The starting design is a 77-residue minibinder that lays its third helix, the end of its first helix and the adjoining loop against a nitrogen fixation protein from Alphaproteobacteria, at a site made mostly of loops.

Starting design: QNENQRFTLEEFRTAMFAFVREDPLSKRSERRVLEFVDEVVAKARSSGLKELSEAQYQAKEDEVIAYQLRLFALEDQ

Target sequence: MRIAVTSQNFRTVTGHAGKTRRFLLYEVGADGEPNETGRLDLPKDMTVHSASPDAPHPLDDCDCIVTGSCGEGFPRKMARRHISVYVTDLTDPAAAVRAAASGRTTH

Folding the sequences together gives this model.
């Protein structure tokens, strides 16, 4: 499972997923442990807010976006790309990723 | 810790100004966030800091980002 976390500082979960350029990238394997695999720093015209909904997007490789907040339309935009959205008050990225992934490990 | 780069207050200020000016989350609040950056720098200078460790840099960066996000939430609401 591949999860992107909105993170303005690359260290904590931050909000405003539609206008955020910066993401921490995680992979969660069968053991349920989150592993940071990289970072994404989008061009300002490639935030979800600004990007074309019909064009390929760097976030398309992700199964889930974890964020502190998002606009009301953001989950629908992501659902069109087969990306789920997990909103959390947790600030630790690994803890937030683990929480998001725990709800998605069922058969 | 000793392999981490040290940063001058001017380097910190320059980096924060560039970040804030290009970030969509501070588009409407740019002036206020930039003024806050100058306040952070002035406070650090008045407390005797000439350089920042990586940890100090990150802590001050986090203050700027927290302020940016707070202003954005107030404007959006």
């Amino acid at each position: 499972m591949r999860i992107a976390v909105t993170s303005q500082n690359f260290r904590t979960v931050t909000g405003h997923a539609g206008k955020t350029r910066r993401f921490l990238l995680y992979e969660v394997g069968a053991d349920g442990e989150p592993n940071e695999t990289g970072r994404l720093d989008l061009p300002k015209d490639m935030t979800v807010h600004s990007a074309s909904p019909d064009a390929p997007h760097p976030l398309d490789d992700c199964d889930c976006i974890v964020t502190g907040s998002c606009g009301e339309g953001f989950p629908r935009k992501m659902a069109r790309r087969h990306i789920s959205v997990y909103v959390t008050d947790l600030t630790d990225p690994a803890a937030a990723v683990r929480a998001a992934a725990s709800g998605r490990t069922t058969h | 810790q000793n392999e981490n780069q040290r940063f001058t207050l001017e380097e910190f200020r320059t980096a924060m100004f560039a970040f804030v000016r290009e970030d969509p989350l501070s588009k409407r609040s740019e002036r206020r966030v930039l003024e806050f950056v100058d306040e952070v720098v002035a406070k650090a200078r008045s407390s005797g800091l000439k350089e920042l460790s990586e940890a100090q840099y990150q802590a001050k960066e986090d203050e700027v980002i927290a302020y940016q996000l707070r202003l954005f939430a107030l404007e959006d609401q």

The third helix runs from target Arg11, past Asn9 and Gln8, to His16 and Lys19. The first helix and loop meet target Arg21, Arg22 and Lys44. All structures and binding outcomes here are computer predictions rather than measurements. Each trial edits the reference, the best design so far, and is compared with it.

## Trial 1: D23E

Binder Asp23, in the loop, hydrogen-bonds to target Gln8. What does lengthening it with D23E do?

The edit is predicted to improve binding and joins the reference. Glu23 keeps the bond and adds a salt bridge to target Arg21, probably through its longer reach. Elsewhere, binder Leu25 loses its contacts, while binder Glu75 and Asp76 engage target Lys19 and His16, respectively.

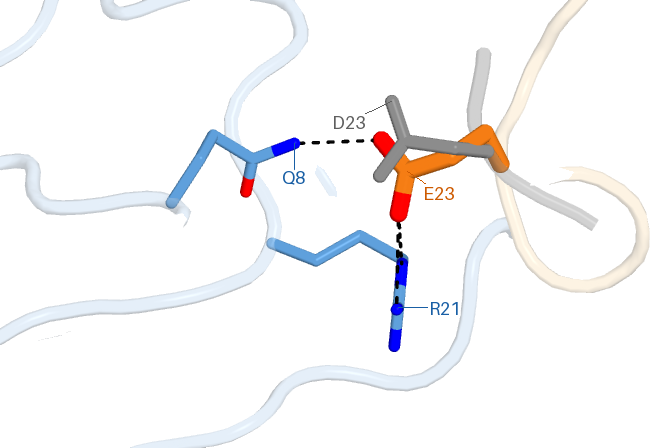
D23E, with the old side chain gray, the new one orange, and target Gln8 and Arg21 blue. Throughout, dashed lines are the polar contacts of just the one model drawn; only those that persist from model to model count as bonds in the text.

## Trial 2: E23Q

What if E23Q removes the charge that pairs with target Arg21?

Computed binding goes down. Gln23 still bonds to target Gln8 but loses Arg21. Since glutamine is about as long as glutamate, charge appears to matter along with reach.

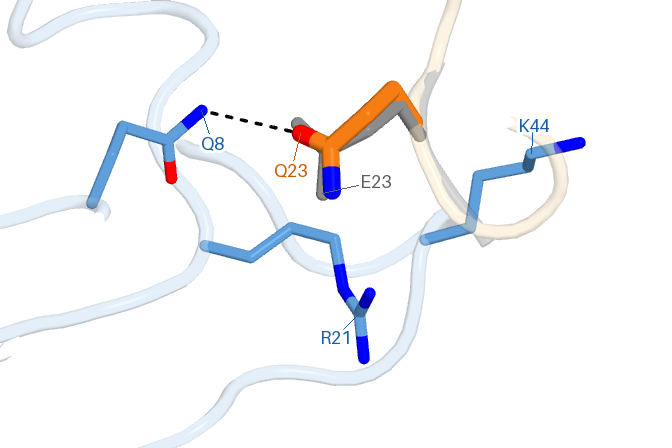
E23Q beside target Gln8, Arg21 and Lys44.

## Trial 3: D76G

Binder Asp76, late in the third helix, bonds to target His16 and pairs with Lys19. How does D76G fare?

It brings a predicted loss. Glycine has no side chain to make either contact, and it may also loosen the helix.

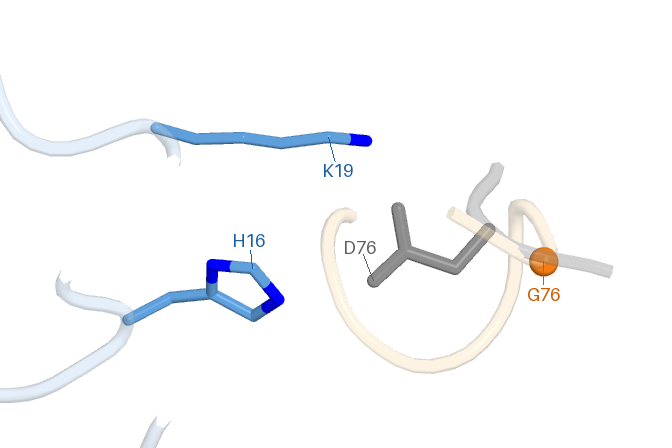
D76G beside target His16 and Lys19.

## Trial 4: E75R

What follows when E75R reverses the charge of binder Glu75, a partner of target Lys19?

The edit is expected to reduce affinity. Arg75 finds no lasting partner, and the lysine plausibly repels it.

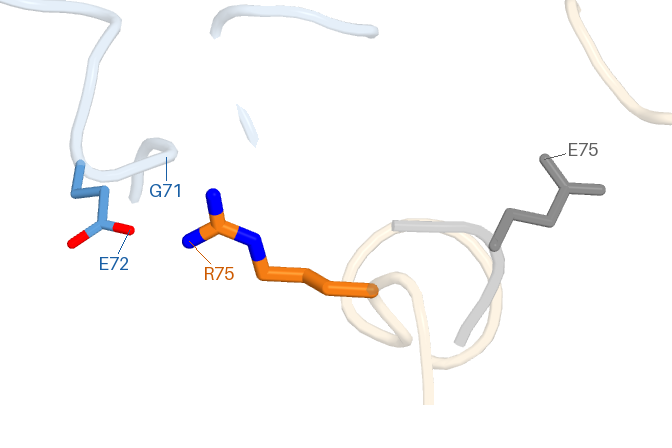
E75R near target Gly71 and Glu72, with the old binder overlaid on the new pose.

## Trial 5: D62V+E75L

Binder Asp62 bonds to target Asn9 and pairs with Arg11, while binder Glu75 pairs with target Lys19. What does D62V+E75L do?

Computed binding falls sharply, and the model cannot place the binder reliably. Neither hydrophobic replacement can form a salt bridge, a likely cause, though their separate effects are unknown.

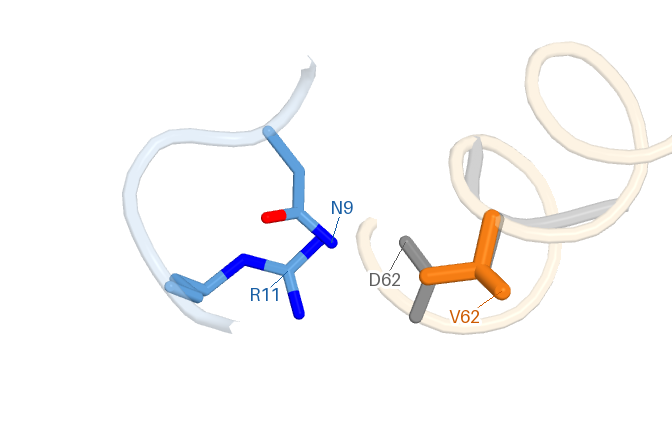
D62V near target Asn9 and Arg11, with the variant overlaid on the earlier pose.

## Trial 6: I65K+E75P

How does I65K+E75P fare, replacing the isoleucine against target Gln8 and Asn9 and the glutamate facing target Lys19?

This variant is far less likely to bind, by the model, and its placement is uncertain. Lysine may suit the packing site poorly, and proline may distort the helix as well as remove a salt bridge. Either could be responsible.

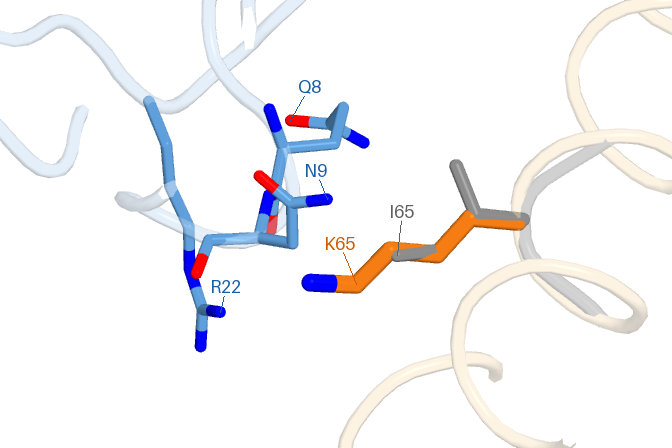
I65K near target Gln8, Asn9 and Arg22, with the variant overlaid on the earlier pose.

## Trial 7: F72W

Binder Phe72, on the third helix, rests against target His16 and Lys19. What comes of enlarging its ring with F72W?

Computed binding goes up, and the edit is kept. Trp72 retains both contacts and reaches target Gln8 and Thr20, suggesting that it fills this surface better. Binder Leu69 also gains contact with target Gly15.

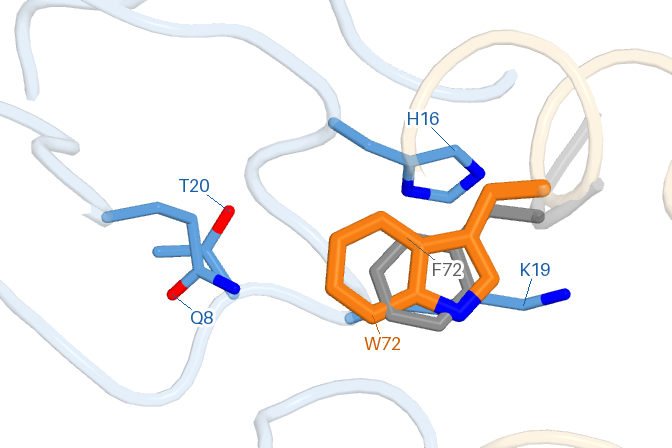
F72W among target Gln8, His16, Lys19 and Thr20.

## Trial 8: E61K

Binder Glu61 forms a salt bridge with target Arg11. Does reversing it with E61K matter?

Predicted binding hardly moves, so the reference stands. Lys61 makes no stable contact and binder Gln58 leaves Arg11, while binder Glu23 gains a bridge to target Arg22. The lost pair may be dispensable, or offset by the new one.

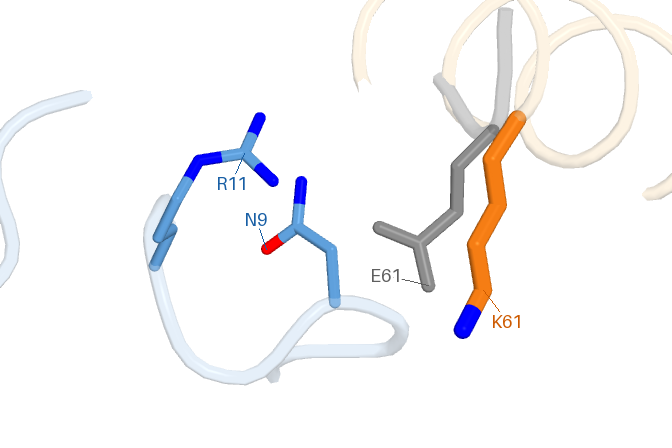
E61K beside target Asn9 and Arg11.

## Trial 9: Q58E+W72L

Binder Gln58 leans on target Arg11, and binder Trp72 spans target Gln8, His16, Lys19 and Thr20. What does Q58E+W72L bring?

The result is a large predicted loss. Glu58 adds a salt bridge to Arg11, but Leu72 no longer reaches Gln8 or Thr20. Losing the ring is the likelier cause, although neither edit is tested alone.

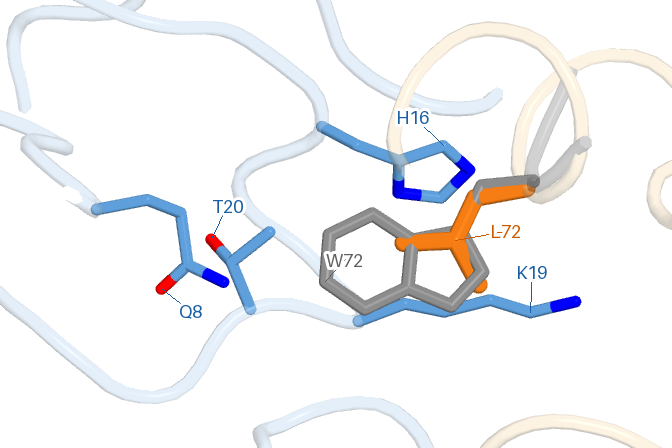
W72L among target Gln8, His16, Lys19 and Thr20.

## Trial 10: P24D+Q68E

Binder Pro24, in the loop, touches target Lys19, Arg21 and Lys44, and binder Gln68 bonds to target Gln8. What happens with P24D+Q68E?

The pair is expected to enhance affinity, and both edits carry forward. Asp24 hydrogen-bonds to target Thr47, His49 and Ser50, while Glu68 keeps the Gln8 bond. The new polar network could explain the gain, but the credit cannot be divided.

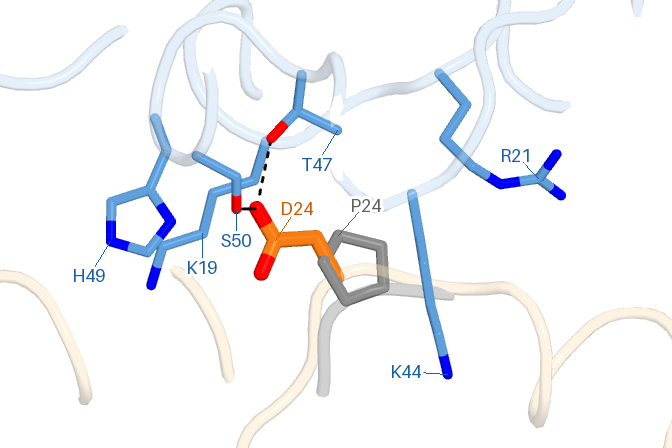
P24D with target Lys19, Arg21, Lys44, Thr47, His49 and Ser50.

## Trial 11: Q58R

What if Q58R puts a positive charge where binder Gln58 meets target Arg11?

Computed binding stays about level, and the edit is dropped. Arg58 still lies against Arg11 despite the like charge, suggesting a tolerant position.

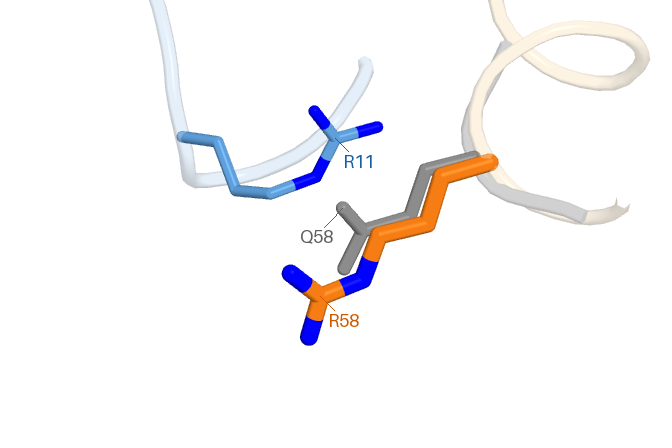
Q58R beside target Arg11.

## Trial 12: D76S

Binder Asp76 now both hydrogen-bonds to target His16 and rests against it. How does D76S compare?

It is predicted to impair binding greatly. Ser76 keeps the bond but gives up the packing and the charge. Both may matter, though the small contact change does not fully explain so large a drop.

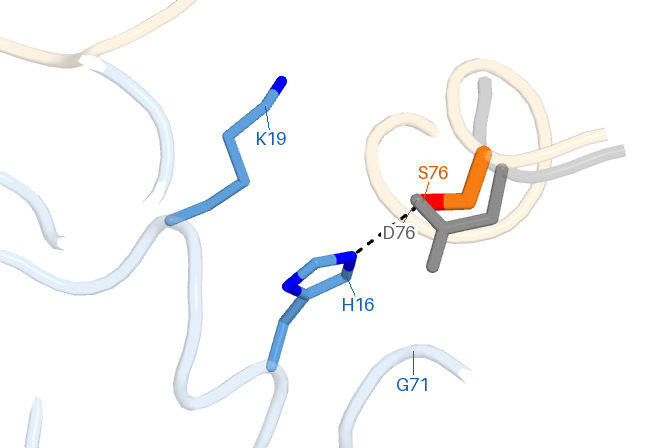
D76S near target His16, Lys19 and Gly71.

## Trial 13: E22L

Binder Glu22, ending the first helix, holds target Arg21 by a salt bridge and a backbone hydrogen bond. What does E22L change?

Predicted binding is much the same, and the reference stays. Leu22 retains only the backbone bond, so this salt bridge seems to add little.

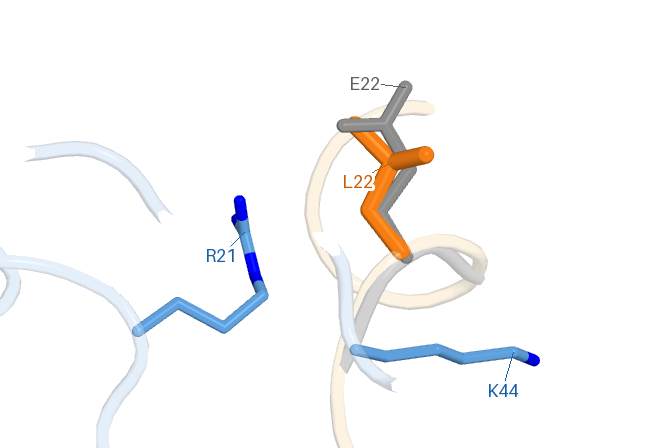
E22L beside target Arg21 and Lys44.

## Trial 14: K50R

Binder Lys50 sits in a loop without a lasting target contact. Does K50R make a difference?

The model sees essentially none, and the edit is left behind. Arg50 keeps the charge and likewise finds no partner.

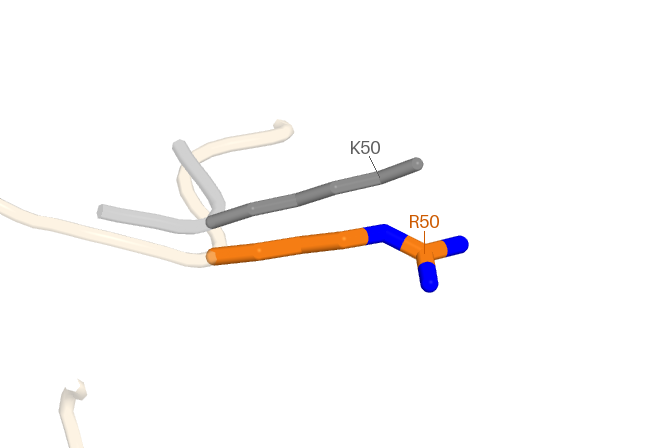
K50R, with no target residue near enough to draw.

## Trial 15: E22K+E68D

With binder Glu22 holding target Arg21 and binder Glu68 bonded to target Gln8, where does E22K+E68D lead?

Computed binding drops steeply. Lys22 keeps only the backbone bond, and the shorter Asp68 just grazes Gln8. Binder Asp24 trades target His49 for a backbone bond to Lys19, and the binder's own Arg21 loses its backbone bond to target Lys44. Repulsion at 22 and lost reach at 68 may both contribute.

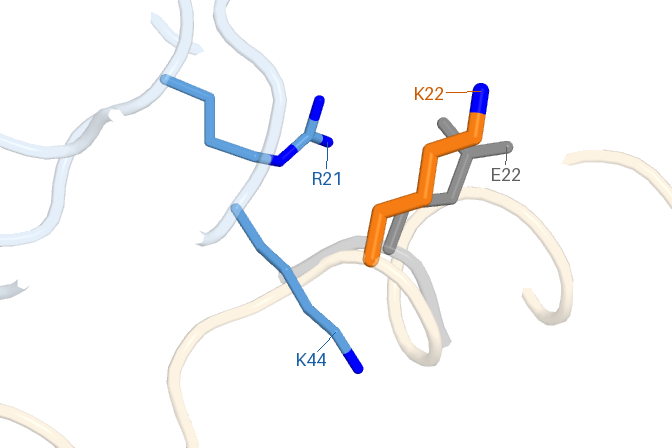
E22K beside target Arg21 and Lys44.

## Trial 16: E23D+E68L

Binder Glu23 and Glu68 both bond to target Gln8, and Glu23 also pairs with target Arg21. What does E23D+E68L do?

The variant is less likely to bind, by the model. Asp23 keeps Gln8 but shifts its bridge to target Arg22, while Leu68 scarcely meets Gln8. The shorter acid already compares poorly in the first trial, and the missing bond at 68 may add to the cost.

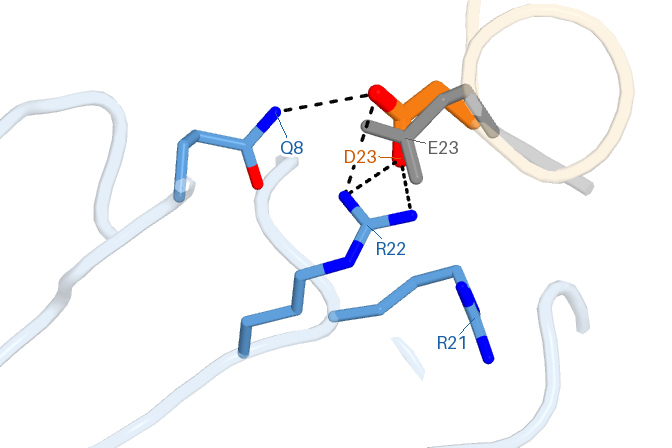
E23D near target Gln8, Arg21 and Arg22.

## Trial 17: K43R+L69I

Binder Lys43, on the second helix, has no stable target contact, while binder Leu69 lies against target Gly15 and His16. How does K43R+L69I fare?

It yields a predicted gain and becomes the reference. Ile69 settles against target Thr14 and Gly15, and Arg43 remains unengaged. A better fit of isoleucine to this loop is plausible, but neither edit is isolated.

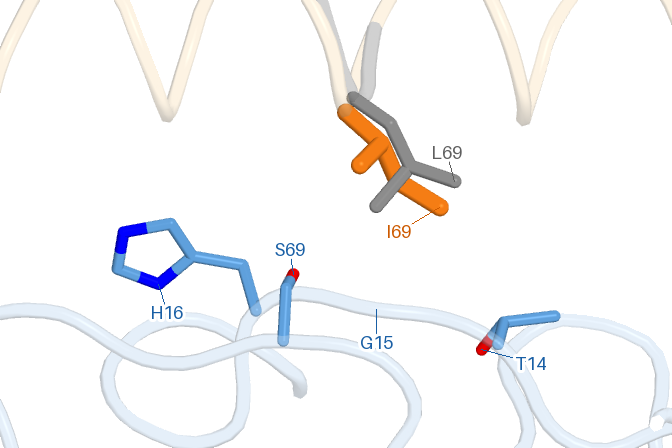
L69I near target Thr14, Gly15, His16 and Ser69.

## What the target wants

The best design carries D23E+P24D+K43R+Q68E+L69I+F72W and is predicted to bind far better than the start, with a confidently modelled interface.

Final design: QNENQRFTLEEFRTAMFAFVREEDLSKRSERRVLEFVDEVVARARSSGLKELSEAQYQAKEDEVIAYEIRLWALEDQ

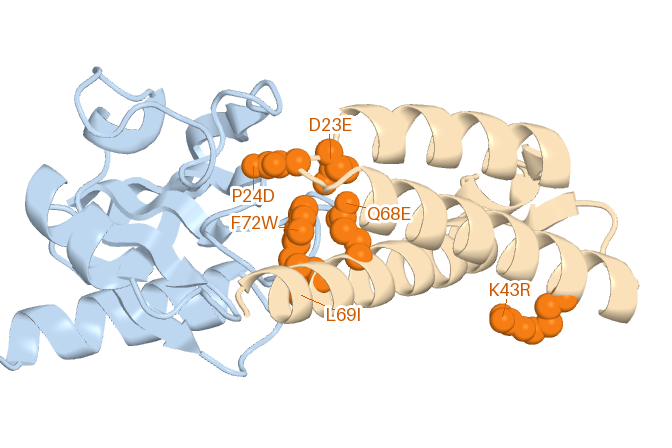
The final complex, with the target pale blue, the binder pale orange and the side chains that differ from the start as orange spheres.

The predictions favor an acidic binder loop, with Glu23 reaching target Gln8 and Arg21, and Asp24 bonding to target Thr47, His49 and Ser50. On the third helix they favor a broad aromatic ring at 72, glutamate at 75 for target Lys19 and aspartate at 76 for target His16. Aspartate at 62, hydrophobic packing at 65 and 69, and a long hydrogen-bonding side chain at 68 also look useful, though these, like Asp24, are tested only in paired edits.

Binder positions 22, 50, 58 and 61 tolerate the single edits tried, so not every salt bridge appears essential. The model disfavors shortening or neutralizing Glu23 and giving up the acids at 75 and 76. Paired edits also caution against shrinking Trp72 or losing the bond from position 68 to target Gln8.